User: The target is a pentapeptide repeat-containing protein from Aurantimonadaceae.

Target sequence: MNFNVRPLAEARPPHEFDFEGAVLRTLDFTGINFTSANLKRTDARKTIFARVNFRNADLTGADLRGADLTGARNLTIEQLQSAVIDETTRLPDYIDRSKLTLAAAG

Starting minibinder: MKYSLKVKTKKDSEGNESIHVYITDKKGKQYRYWFDKNGLYKDPDIPKEIDDLAKSKGLKDDAKWLKILTEVIAEL

Structure prediction before any mutation:
């Protein structure tokens, strides 16, 4: 048993956080809880997402080139494949990069 | 949640970007914070509970401003 697990109902808020299309370049979101956040088509190049919780977040079309996702939690291959990533995107240790299609240089 | 939060980016004719945070209460009244080339601004009628909690979390003109506002709304 894990006594520090947050209840799923409390970890699944409504989509009140709508960042769709926002320019987030270089902002620092270290440790933030983005559970169920709408991050579609954000310009998140070089954004700091270290230790961010991405459970059920929608990253479709988000530009994550150069972003720092080290220590990010609940991030999935499907979420990353829906986004734009390249070799400069820093990923958490549990992500197998060989299963990802990276954006071409440029 | 007591409030919802929406973020929009705008660009002026000179290419200067601004980031606008719209906070909407359950009655549909909307309040704004925004960040432009001159810094971080807010509407004068921002609810006190939002303003006070944001200040206690250290809201200021730095890279964490939007994260802090997101946390404030999540807590209320």
């Amino acid at each position: 048993m894990n006594f520090n697990v947050r209840p799923l109902a409390e970890a699944r808020p409504p989509h009140e956080f709508d960042f769709e299309g926002a320019v987030l370049r270089t902002l620092d979101f270290t440790g933030i809880n983005f559970t169920s956040a709408n991050l579609k088509r954000t310009d998140a190049r070089k954004t700091i997402f270290a230790r961010v919780n991405f459970r059920n977040a929608d990253l479709t079309g988000a530009d994550l080139r150069g972003a720092d996702l080290t220590g990010a939690r609940n991030l999935t291959i499907e979420q990353l494949q829906s986004a734009v990533i390249d070799e400069t995107t820093r990923l958490p240790d549990y992500i197998d990069r060989s299963k990802l299609t990276l954006a071409a240089a440029g | 949640m007591k409030y919802s939060l929406k973020v929009k980016t705008k660009k002026d004719s000179e290419g200067n970007e601004s980031i606008h945070v719209y906070i909407t209460d359950k009655k549909g009244k909307q309040y704004r914070y925004w960040f432009d080339k001159n810094g971080l601004y807010k509407d004068p009628d921002i609810p006190k509970e939002i303003d006070d909690l944001a200040k206690s979390k250290g809201l200021k003109d730095d890279a964490k401003w939007l994260k802090i506002l997101t946390e404030v709304i999540a807590e209320l």

Every structure and binding outcome here is computed, not measured.

Could the binder mutations K6Q and I19L weaken the interaction?

Advisor: Unlikely; predicted binding stays similar. Gln6 replaces Lys6's salt bridge to the target's Asp18 with a hydrogen bond, which may compensate. Leu19, like Ile19, only grazes the target. The starting sequence remains the working design.

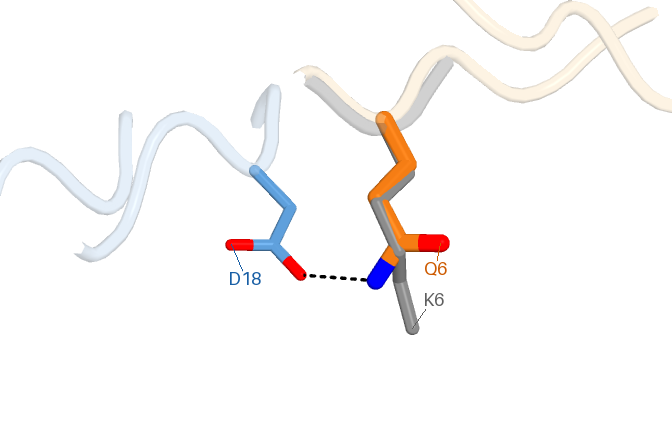
K6Q beside target Asp18, with the old side chain gray, the new one orange and the target blue. Here and below, any dashes link polar atoms that lie close in one sampled model; a bond that most other predictions lack is treated as absent in the text.

User: Where does the K6H, V7W mutant land relative to the working design?

Advisor: Below it, with no reliable pose predicted. In the binder's first strand, Val7 hydrogen-bonds backbone to backbone with target Asp18 and rests against Phe19 and Ala22. Tryptophan may be too bulky there, though losing Lys6 could also contribute.

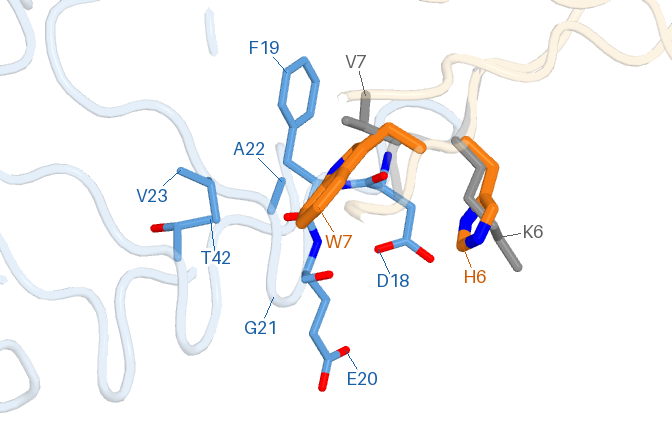
V7W and K6H overlaid on the earlier pose, near target Asp18, Phe19 and Ala22.

User: Do A63P and T70I leave binding intact?

Advisor: Yes, and predicted binding improves greatly. In a binder loop, Pro63 keeps alanine's backbone hydrogen bond to target Asp28. In the second helix, Thr70 touched target Phe17 and Ile32, while Ile70 also reaches Phe19, Phe29 and Phe34. A stiffer loop or fuller hydrophobic packing might help, but the pair doesn't separate them. This becomes the working design.

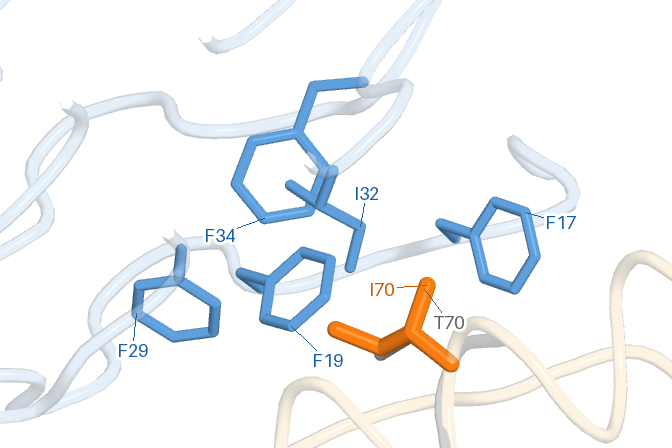
T70I among target Phe17, Phe19, Phe29, Ile32 and Phe34.

User: Do S4N and K6E sacrifice binding strength?

Advisor: No, predicted strength is preserved, though the pose changes. Ser4 only brushed target Glu16, and Lys6 paired with Asp18; neither replacement makes a lasting contact. That salt bridge seems dispensable, at least in the new pose. The working design stays.

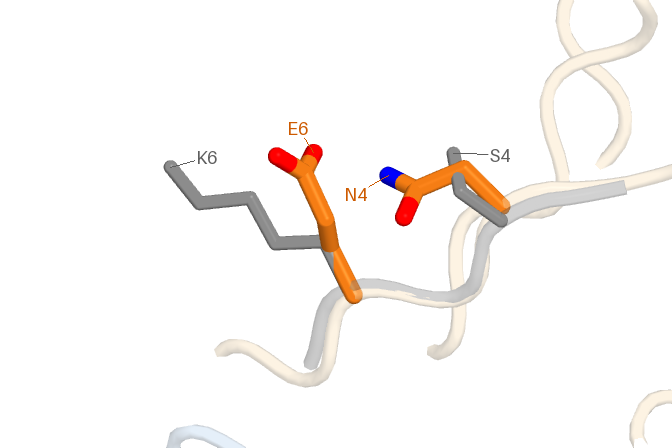
K6E and S4N, with the old binder overlaid on the new pose.

User: If E17K and I70L were the only differences, would binding remain the same?

Advisor: No, it is predicted to fall sharply. The binder's Glu17, in its second strand, forms a salt bridge with target Arg25, whereas Lys17 brings like charges together. Leu70 keeps isoleucine's partners, but binder residues 63 and 64 lose contacts with target Asp28, and Leu66 with Phe19. Repulsion is plausible, although leucine's shape may share the blame.

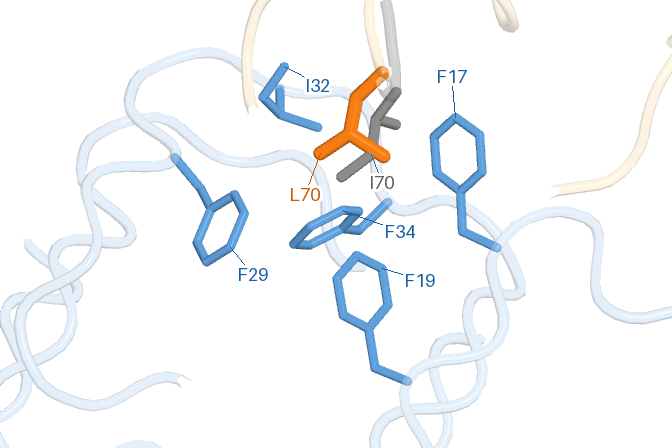
I70L among target Phe17, Phe19, Phe29, Ile32 and Phe34.

User: Claim: the I70V, A74M mutant binds better than the working design. Agree or disagree?

Advisor: Disagree; it is predicted to bind worse. The shorter Val70 retains only target Phe17 and Ile32. Further along the helix, Met74 adds Ile32 and Asn33 to alanine's contact with Phe17, while the binder's Leu5 loses target Phe19. Methionine may crowd this edge, but neither mutation is isolated.

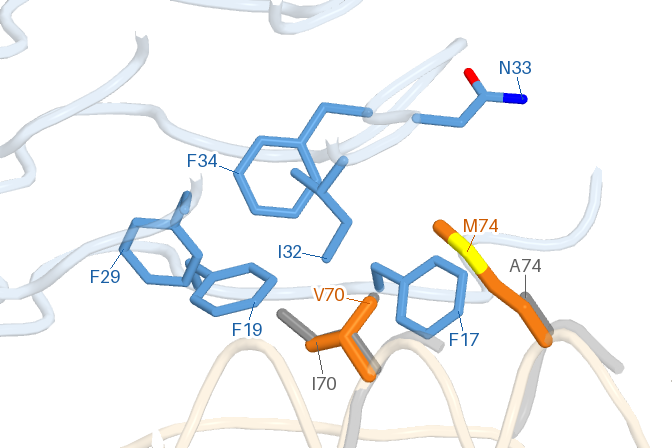
I70V and A74M near target Phe17, Ile32 and Asn33.

User: Could K67I weaken the interaction?

Advisor: Yes, it likely weakens it severely, and no dependable pose emerges. The binder's Lys67 lies against target Phe29 and Ile32 and hydrogen-bonds to the backbone of Thr30. Isoleucine is hydrophobic like lysine's stem but lacks its reach and polar tip, which may explain the loss.

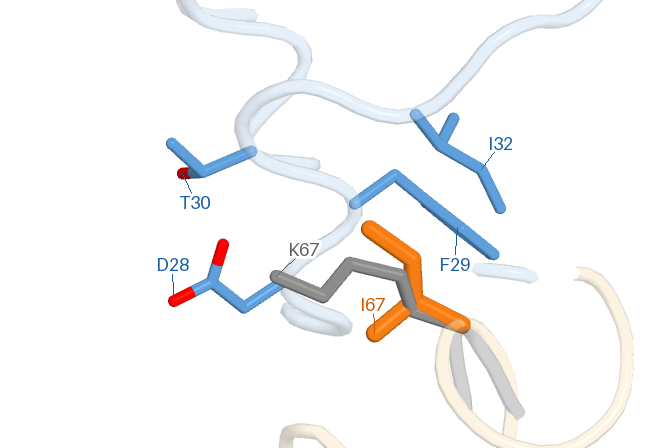
K67I overlaid on the earlier pose, near target Phe29, Thr30 and Ile32.

User: Where does the L66N, I70V mutant land?

Advisor: Far below the working design in the predictions, without a trustworthy pose. The binder's Leu66 nestles against target Phe19, Leu27 and Phe29, an oily patch that offers asparagine's amide little. Val70 also shrinks the neighboring helical turn, so both could contribute.

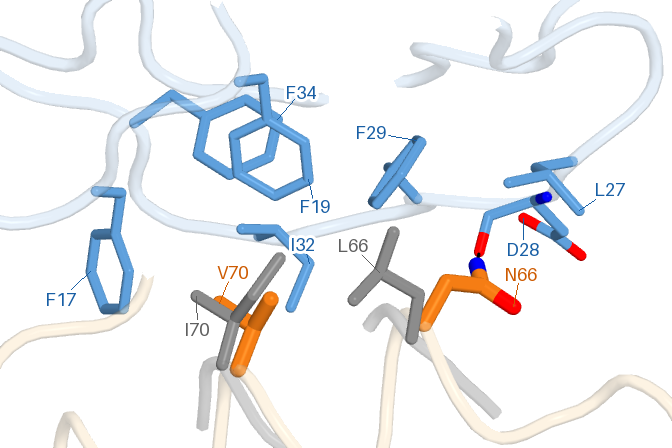
I70V and L66N near target Phe17, Phe19, Leu27 and Phe29.

User: Does V7Q leave binding intact?

Advisor: No, predicted binding is badly impaired and the pose is uncertain. Glutamine could still offer the backbone hydrogen bond to target Asp18, so the side chain is the likely problem. Together with the Trp7 mutant, this suggests Phe19 and Ala22 prefer a compact, nonpolar partner.

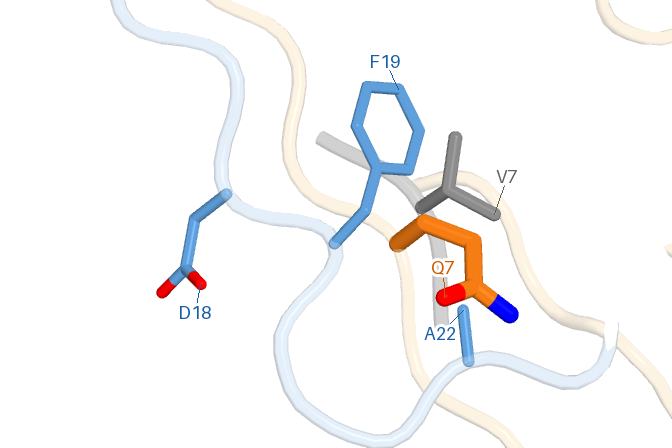
V7Q near target Asp18, Phe19 and Ala22.

User: Do L5I and I73V sacrifice binding strength?

Advisor: Yes, a great deal of predicted strength. Ile5 keeps leucine's backbone hydrogen bonds to target Glu16 and Asp18 and its contact with Phe17, but loses Phe19. Val73 still meets Phe17, with a smaller side chain. Even conservative changes may loosen this aromatic packing, though their separate costs are unknown.

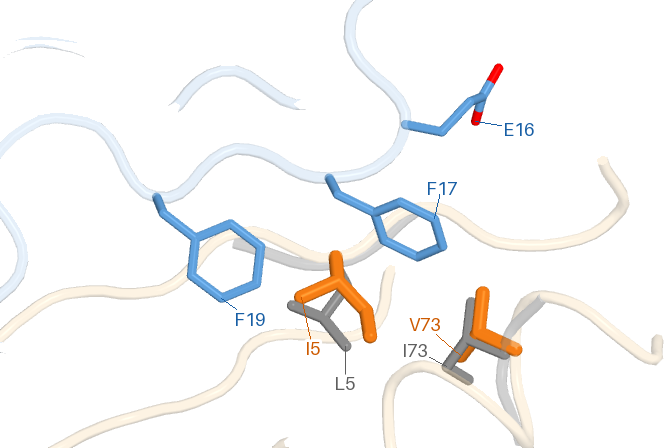
L5I and I73V near target Glu16, Phe17 and Phe19.

User: If F35K and Y41H were the only differences, would binding remain the same?

Advisor: No, it is predicted to increase. These positions, in the binder's third and fourth strands, have no persistent target contact before or after, so contacts don't explain the gain. Both mutations join the working design.

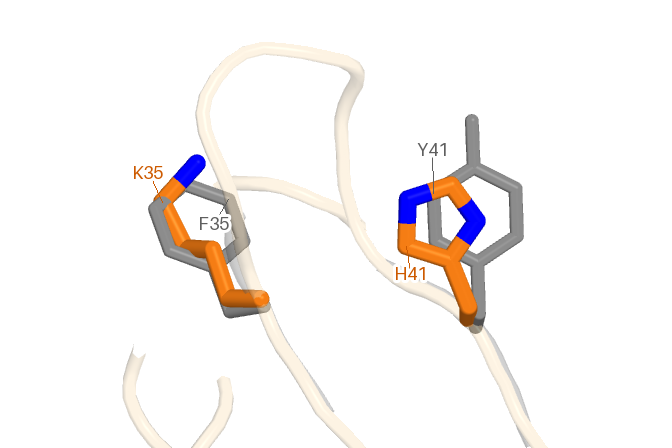
F35K and Y41H, with no target residue close enough to draw.

User: Claim: the K64L, K67E mutant binds better. Agree or disagree?

Advisor: Disagree; it is predicted to bind far worse. Leu64 gives up lysine's contact with target Asp28. Glu67 abandons Thr30 and Ile32, touching Leu27, Asp28 and Phe29 and hydrogen-bonding to Asp28's backbone instead. The binder's Pro63 loses its hydrogen bond, although Lys6 gains a salt bridge to target Asp18. Removing positive charge and adding an acid near Asp28 may displace the helix.

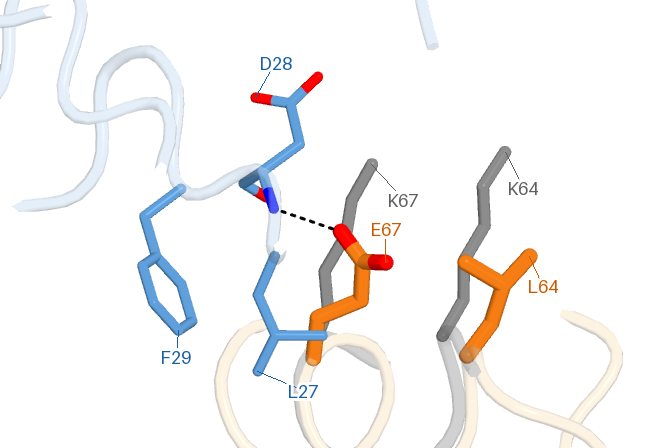
K67E and K64L near target Leu27, Asp28 and Phe29, with the old binder overlaid on the new pose.

User: Could P63A weaken the interaction?

Advisor: Unlikely; predicted binding stays similar. Both residues hydrogen-bond to target Asp28 through the backbone, so the proline ring appears unnecessary in this background. The working design keeps Pro63.

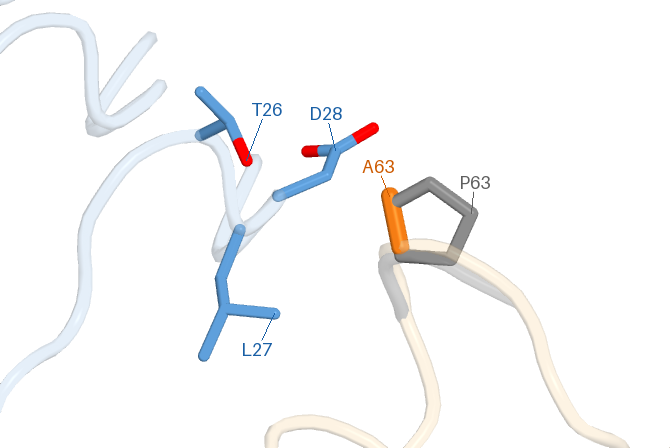
P63A near target Thr26, Leu27 and Asp28.

User: Where does the K6M, K67H mutant land?

Advisor: Below the working design, by prediction. Met6 still leans on target Asp18. His67 keeps Phe29 and Ile32 but loses the hydrogen bond to Thr30, while the binder's Lys64 gains a salt bridge to target Asp28. Since other mutants tolerate changes at position 6, His67 is the likelier cause.

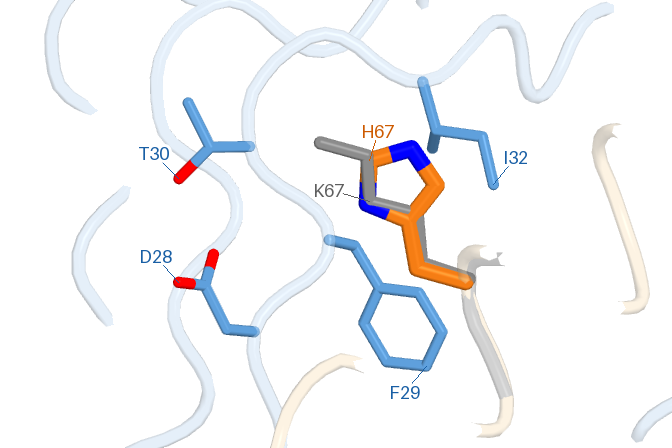
K67H near target Phe29, Thr30 and Ile32.

User: Does I70T leave binding intact?

Advisor: Yes, and predicted binding improves, so Thr70 returns to the working design. It keeps target Phe17 and Ile32 while giving up Phe19, Phe29 and Phe34, so the contacts don't explain the improvement. In this background, isoleucine's wider packing is no advantage, which cautions against crediting it for the earlier gain.

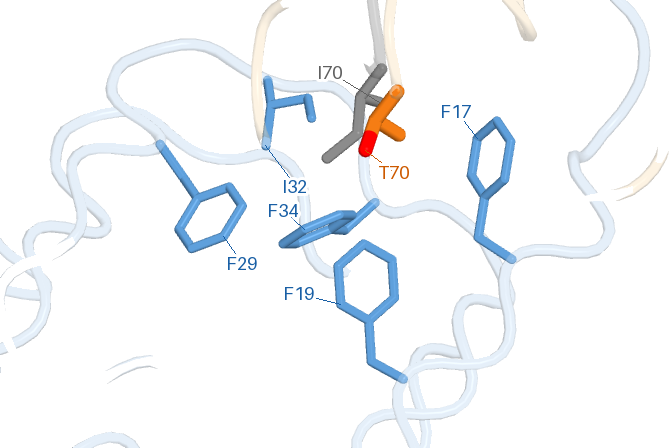
I70T among target Phe17, Phe19, Phe29, Ile32 and Phe34.

User: Do P63Y and K67M sacrifice binding strength?

Advisor: Yes, predicted strength drops. Tyr63 preserves the backbone hydrogen bond to target Asp28. Met67 mimics lysine's stem against Phe29 and Ile32 but cannot donate a hydrogen bond to Thr30. That fits the other replacements at 67, though tyrosine's bulk may also matter.

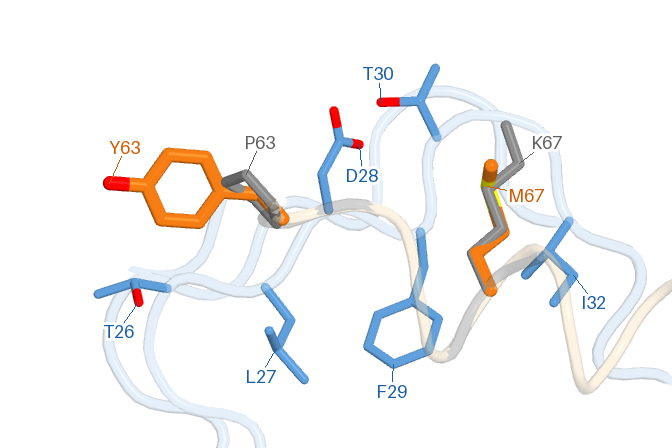
K67M and P63Y near target Asp28, Phe29, Thr30 and Ile32.

User: Which design comes out best, and what does this target want?

Advisor: The best carries A63P, F35K and Y41H, with Thr70 restored. It is predicted to bind far better than the start, with a confidently modelled interface, though no single mutation clearly accounts for that.

Final sequence: MKYSLKVKTKKDSEGNESIHVYITDKKGKQYRYWKDKNGLHKDPDIPKEIDDLAKSKGLKDDPKWLKILTEVIAEL

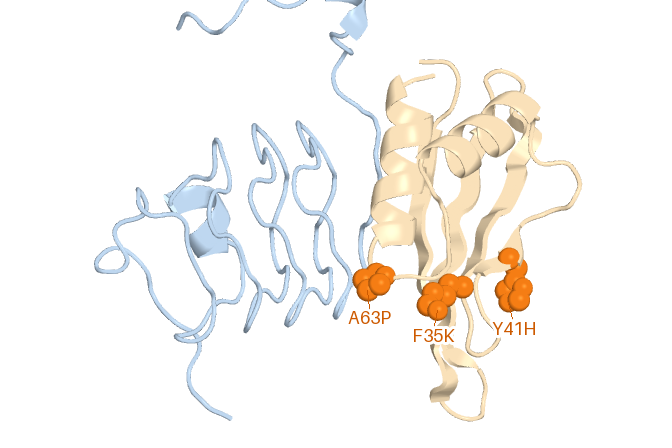
The final complex, with the target pale blue, the binder pale orange and side chains that differ from the start as orange spheres.

The predictions favor a binder strand that pairs with the backbone of target Asp18, with Leu5 and compact Val7 covering Phe17, Phe19 and Ala22. Alongside it, they favor a helix that sets Leu66 against target Phe19, Leu27 and Phe29, and Thr70, Ile73 and Ala74 against Phe17.

Around that hydrophobic patch, they favor the binder's Lys67, whose long stem and polar tip reach target Thr30, and, less certainly, Glu17 opposite Arg25 and Lys64 beside Asp28. Binder position 63 contributes through its backbone and accepts proline or alanine, while position 6 is fairly tolerant. Away from the interface, Lys35 and His41 are favored together.

The predictions argue against large or polar residues at binder position 7, a polar one at 66, positive charge facing target Arg25, replacing Lys67, and assuming that more hydrophobic contact is always better.